# A helical minibinder against ribosomal protein uL11

The starting design is a 66-residue minibinder that lays two helices against its target, large ribosomal subunit protein uL11 from the dog, Canis lupus familiaris.

Target sequence: MPPKFDPNEIKVVYLRCTGGEVGATSALAPKIGPLGLSPKKVGDDIAKATGDWKGLRITVKLTIQNRQAQIEVVPSASALIIKALKEPPRDRKKQKNIKHSGNITFDEIVNIARQMRHRSLARELSGTIKEILGTAQSVGCNVDGRHPHDIIDDINSGAVECPAS

Starting design: GERKRMISAELSAMRKIVEALHEKAEAKFSSDDSSPEEKKIARSLIFALDEIDDHLELAQEHLDAL

Here is the predicted structure of the unmutated complex.
Amino acid sequence: MPPKFDPNEIKVVYLRCTGGEVGATSALAPKIGPLGLSPKKVGDDIAKATGDWKGLRITVKLTIQNRQAQIEVVPSASALIIKALKEPPRDRKKQKNIKHSGNITFDEIVNIARQMRHRSLARELSGTIKEILGTAQSVGCNVDGRHPHDIIDDINSGAVECPAS
Amino acid sequence: GERKRMISAELSAMRKIVEALHEKAEAKFSSDDSSPEEKKIARSLIFALDEIDDHLELAQEHLDAL
């Protein structure tokens, strides 16, 4: 038998779950039980940590050290877009809200691109922004009331300027 | 209709395959036998499979709207 575990060693585990659901991880016990954690306790903690993502399929990252698990949601680009669509932008300064199902602002696209930058192969943020716009096209939403592909074309032509960071 | 139900069943089957692949990639990532380079590749595969599952869910949602 190999040695059990070193509780000071950091172990990372990724798993898919539905946000807010308790005990939905039959794969959880084999991965964390040998590390000295209760699968039921960790499953309950995952459900609590993913409450803002209720009903959505998401990936969570468990960072395990000293018989404790830190839980972090690792959303995909599509999940971030879908979450933003459910919380449409509201700017009361001079615009009444035009609530179109399936619309997100370009600023929100840029913010999502920043969150996803470390996972992108693009050499510049503008490339990551185009990746997020491509995902928005797959989701079927508009960006600033426009089709995402039109914004991609404007970025490529220089008509739309992207921030460097 | 019957065609919509057939497409839905095929999407569900694809999601089960992706789920199984995710578990295999995660097992490789977590294994003490995996080299640091193998773990890096396995993590990238996990993220790619999770994006695939998200797009399968989107496809199902669009199908439901028909």

The binder's Glu26, Phe29, Arg43, Ile46 and Phe47 surround Tyr14, on a strand of the target. Its Asp50, Asp53 and Asp54 form salt bridges with target Arg16, and the far end of its second helix reaches target Ser138 and Val139.

All structures and outcomes here are computed predictions, not laboratory measurements. Each mutant is made from, and compared with, the baseline, meaning the best design so far.

## The second helix

Suppose only mutants that improve binding are worth keeping. Does R43E qualify?

Prediction: It qualifies; computed binding goes up. Arg43, early in the binder's second helix, rests against target Tyr14. Glutamate keeps that contact and adds a hydrogen bond to the tyrosine. A carboxylate is a good acceptor for a tyrosine hydroxyl, which may explain the gain. R43E joins the baseline.

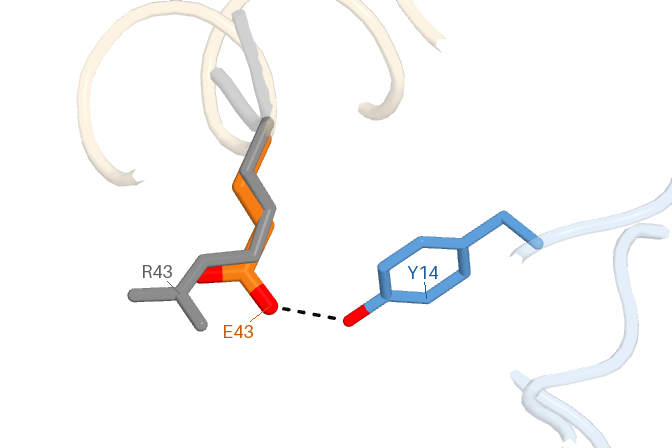
R43E beside target Tyr14, with the old side chain in gray, the new one in orange and the target in blue. Here and below, any dashes link polar atoms that lie close in one sampled model; only those that persist from model to model count as bonds in the text.

In the model, does E51L tighten or loosen the complex?

Prediction: It loosens the complex. Binder Glu51 lies against target Ser76 and hydrogen-bonds to the backbone of Ala77. Leucine's side chain cannot accept that bond and finds no lasting partner. Among other shifts, binder Asp50 loses its salt bridge to target Arg16. This spot seems to need a well-placed acceptor, and Glu51 stays.

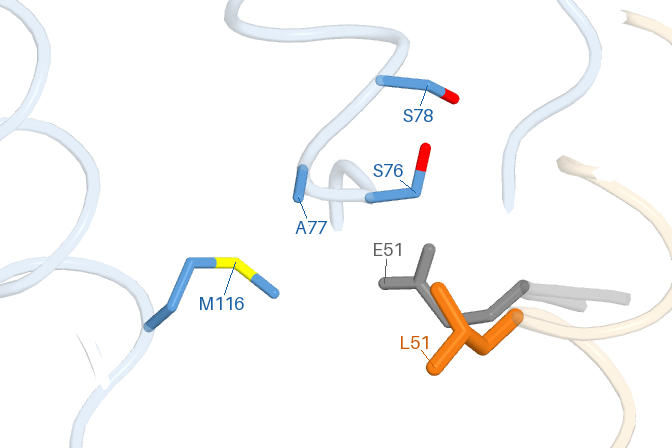
E51L with target Ser76, Ala77, Ser78 and Met116.

## The ends of the first helix

Is S30A likely to hurt the interaction with the target?

Prediction: No, it should help. Serine and alanine both merely graze target Val12, and binder Glu26 loses its hydrogen bond to the backbone of target Tyr14, so the contacts do not explain the gain. Alanine's greater preference for helices may contribute. S30A is carried forward.

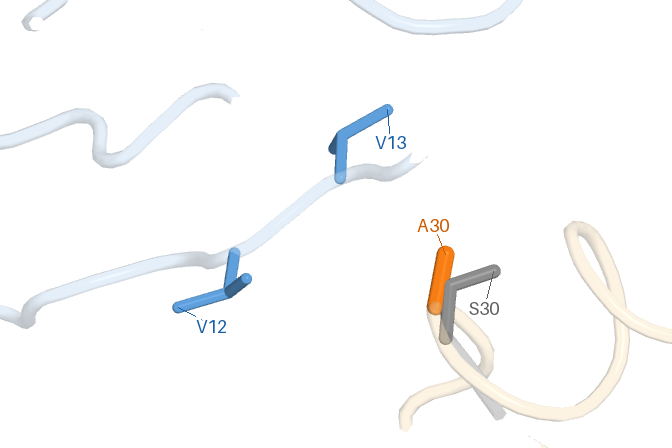
S30A with target Val12 and Val13.

How does R3L affect the favorability of binding?

Prediction: It goes down in the model. Position 3 lies at the start of the binder's first helix, where neither side chain holds a contact with the target. A distant hydrogen bond appears between binder His55 and target Ser138, which leaves the decline unexplained. The baseline keeps Arg3.

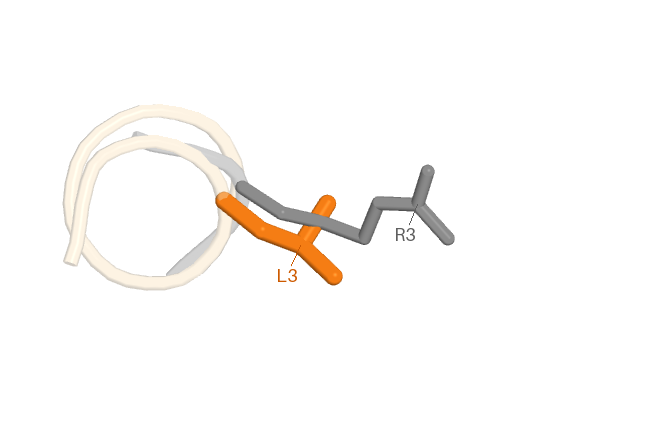
R3L, with no target residue near enough to draw.

## Around target Tyr14, Arg16 and Val139

Is the F47I mutant a stronger binder than the baseline?

Prediction: No, it is expected to be far weaker. Phe47, on the binder's second helix, nestles against target Tyr14, Val74 and Arg119, whereas isoleucine reaches only Arg119. Binder His22, Glu26 and Asp32 also lose contacts. The shorter, branched side chain probably cannot cover the surface that the flat ring does. Phe47 stays.

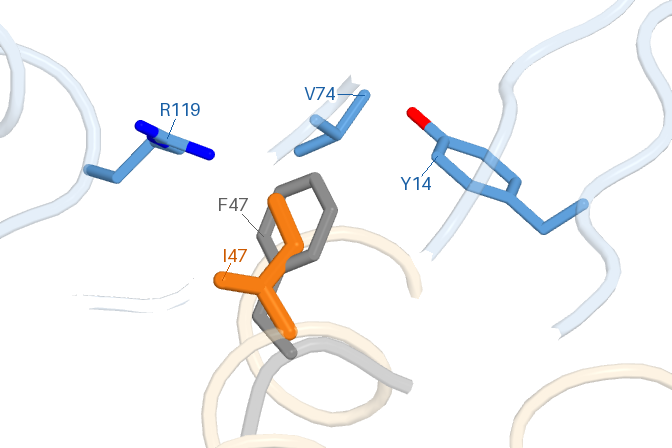
F47I with target Tyr14, Val74 and Arg119.

Does the pair H22W and H62R qualify as an improvement?

Prediction: It qualifies; modelled binding goes up. On the binder's first helix, His22 touches only target Arg16, while the larger tryptophan ring spreads across Tyr14, Leu15, Arg16 and Thr59. Late in the second helix, Arg62 hydrogen-bonds to the backbone of target Val139, where His62 uses that of Ser138. Binder Glu26 also regains its bond to the target Tyr14 backbone.

The broader packing is a plausible cause, but this mutant alone cannot separate the two substitutions. Both enter the baseline.

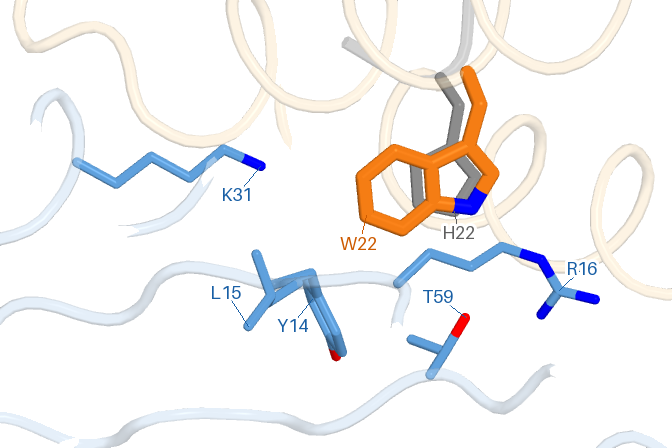
H22W with target Tyr14, Leu15, Arg16, Lys31 and Thr59.

Do I46L and D53Q together tighten or loosen the modelled complex?

Prediction: They probably loosen it. Both sit on the binder's second helix. Leu46 meets target Tyr14 as isoleucine does. Gln53 still lies along target Arg16, but offers a neutral hydrogen bond in place of aspartate's salt bridge, and binder Asp50 stops packing against that arginine. Losing the charge pair may be costly, though either substitution could be responsible. Neither is kept.

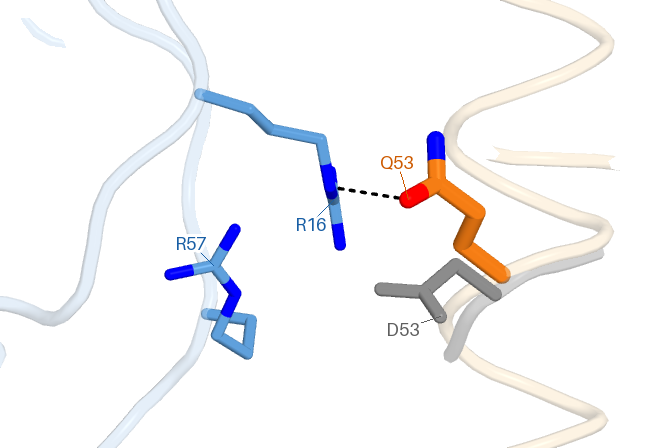
D53Q with target Arg16 and Arg57.

Is the reversion R62H likely to hurt the interaction?

Prediction: No, it should stay about the same. The hydrogen bond from binder position 62 moves from the backbone of target Val139 back to that of Ser138, apparently an even trade. Because this mutant retains Trp22, it points to H22W as the main source of the earlier paired gain. The baseline keeps Arg62.

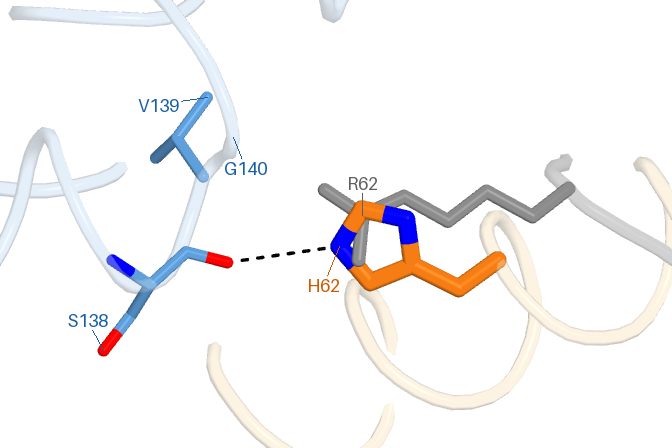
R62H with target Ser138, Val139 and Gly140.

What does F47L do to the favorability of binding?

Prediction: It goes down in the model. In this baseline, binder Phe47 contacts target Tyr14 and Val74. Leucine gives up both and leans on target Arg119. Leucine suits helices better than isoleucine does, yet both miss the same partners, suggesting that the ring's shape and reach matter beyond hydrophobicity alone. Phe47 is retained.

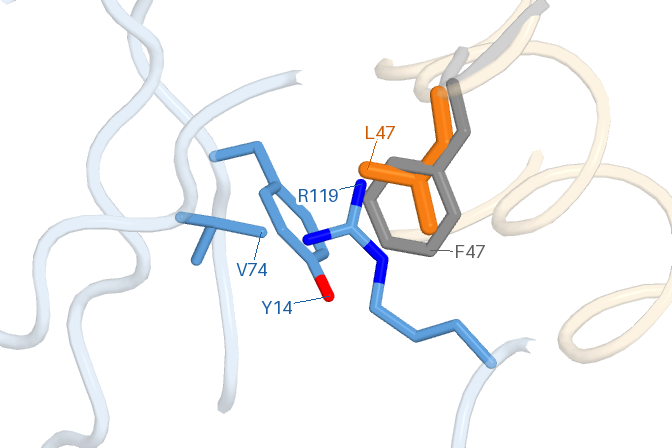
F47L with target Tyr14, Val74 and Arg119.

## Near target Ser76 and Val139

Is the mutant carrying E51Y and R62Y a stronger binder than the baseline?

Prediction: No, it is predicted to be weaker. Binder Glu51 hydrogen-bonds to the backbone of target Ala77 and Ser78 and to the Ser78 side chain. Tyrosine loses these bonds and only brushes target Glu131 and Thr135. Binder Tyr62 drops the bond to target Val139, and binder Asp54 loses its salt bridge to target Arg16.

The result echoes E51L, but the two substitutions are not separated here. Neither is adopted.

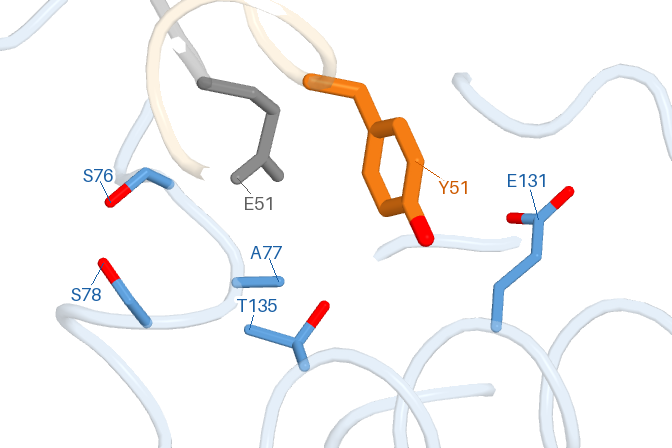
E51Y with target Ser76, Ala77, Ser78, Glu131 and Thr135.

## The first helix along the target strand

If better binding is the requirement, does A30I qualify?

Prediction: It does not; computed binding is essentially flat. Binder Ala30 now makes a backbone hydrogen bond to target Lys11. Isoleucine instead settles against target Val13, and the salt bridge from binder Asp32 to Lys11 disappears. The new nonpolar contact may simply offset the lost polar ones. Ala30 stays.

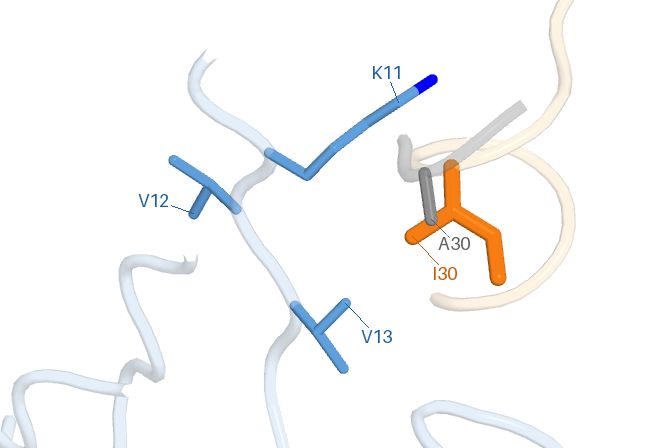
A30I with target Lys11, Val12 and Val13.

Does E26Q tighten or loosen the complex?

Prediction: Neither; the modelled complex is about as tight as before. Like binder Glu26, glutamine rests on target Tyr14 and hydrogen-bonds to its backbone, but it loses the packing and salt bridge with target Lys31. That charge pair appears dispensable, perhaps because binder Glu23 also pairs with the lysine. Glu26 remains.

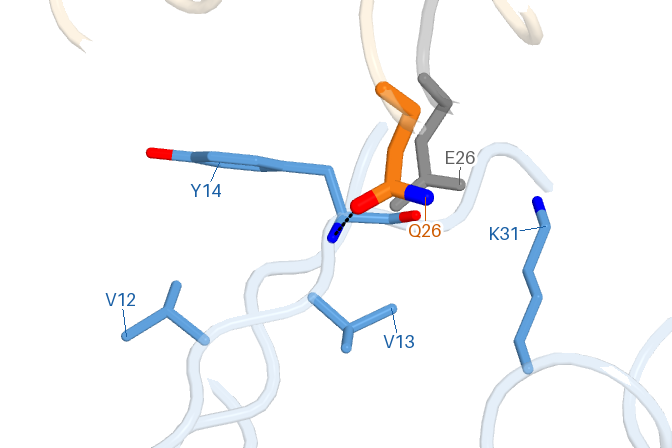
E26Q with target Val12, Val13, Tyr14 and Lys31.

Are F29V and A30K together likely to hurt the interaction?

Prediction: Yes, they are expected to hurt it. Binder Phe29 spans target Val12 and Tyr14, while the smaller valine keeps only Tyr14. Binder Lys30 loses alanine's backbone bond to target Lys11 and just skims Val12 and Lys31. Reduced packing, a positive charge near the target's lysines, or both could be responsible. The baseline is unchanged.

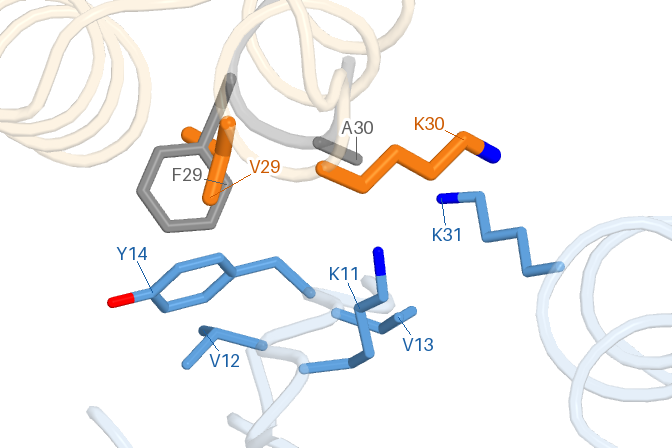
F29V and A30K with target Lys11, Val12, Val13, Tyr14 and Lys31.

## The tip of the second helix

How is the favorability of binding affected by R62L?

Prediction: It is essentially unaffected in the model. Leucine loses arginine's hydrogen bond to the backbone of target Val139 and makes no persistent contact. Elsewhere, binder Glu19 gains a salt bridge to target Arg57. With histidine, arginine and leucine faring alike, binder position 62 seems to contribute little. Arg62 stays.

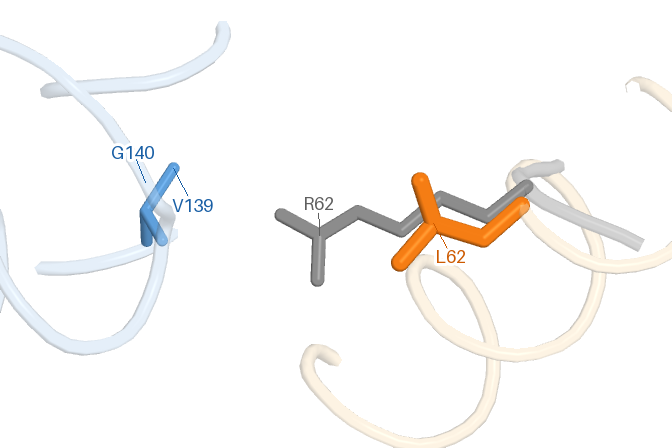
R62L with target Val139 and Gly140.

## The whole interface

The best design carries H22W, S30A, R43E and H62R. It is predicted to bind far better than the starting design, and its interface is modelled with confidence.

Final design: GERKRMISAELSAMRKIVEALWEKAEAKFASDDSSPEEKKIAESLIFALDEIDDHLELAQERLDAL

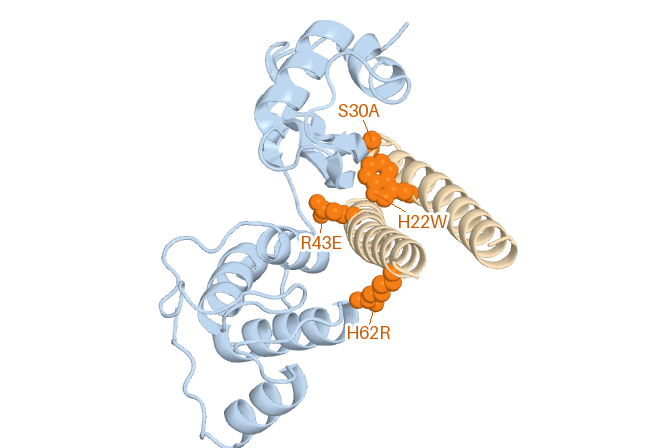
The final complex, with the target in pale blue, the binder in pale orange and the side chains that differ from the start as orange spheres.

The predictions favor a binder that surrounds target Tyr14 with aromatic side chains: tryptophan at position 22, phenylalanine at 47 and, less certainly, phenylalanine at 29. They also favor glutamate at 43 to hydrogen-bond with that tyrosine, and glutamate at 51 to engage target Ala77 and Ser78. Aspartates at binder positions 50, 53 and 54 complement target Arg16, although none is tested alone.

Other binder positions are more forgiving. Alanine beats serine at 30, where isoleucine does about as well as alanine. Position 26 accepts glutamine, and 62 accepts histidine or leucine.

The predictions argue against replacing binder Phe47 with an aliphatic side chain, giving up the hydrogen bonds of Glu51, or combining a smaller residue at 29 with lysine at 30. They also disfavor leucine at position 3, so a residue without target contacts cannot be assumed free to change.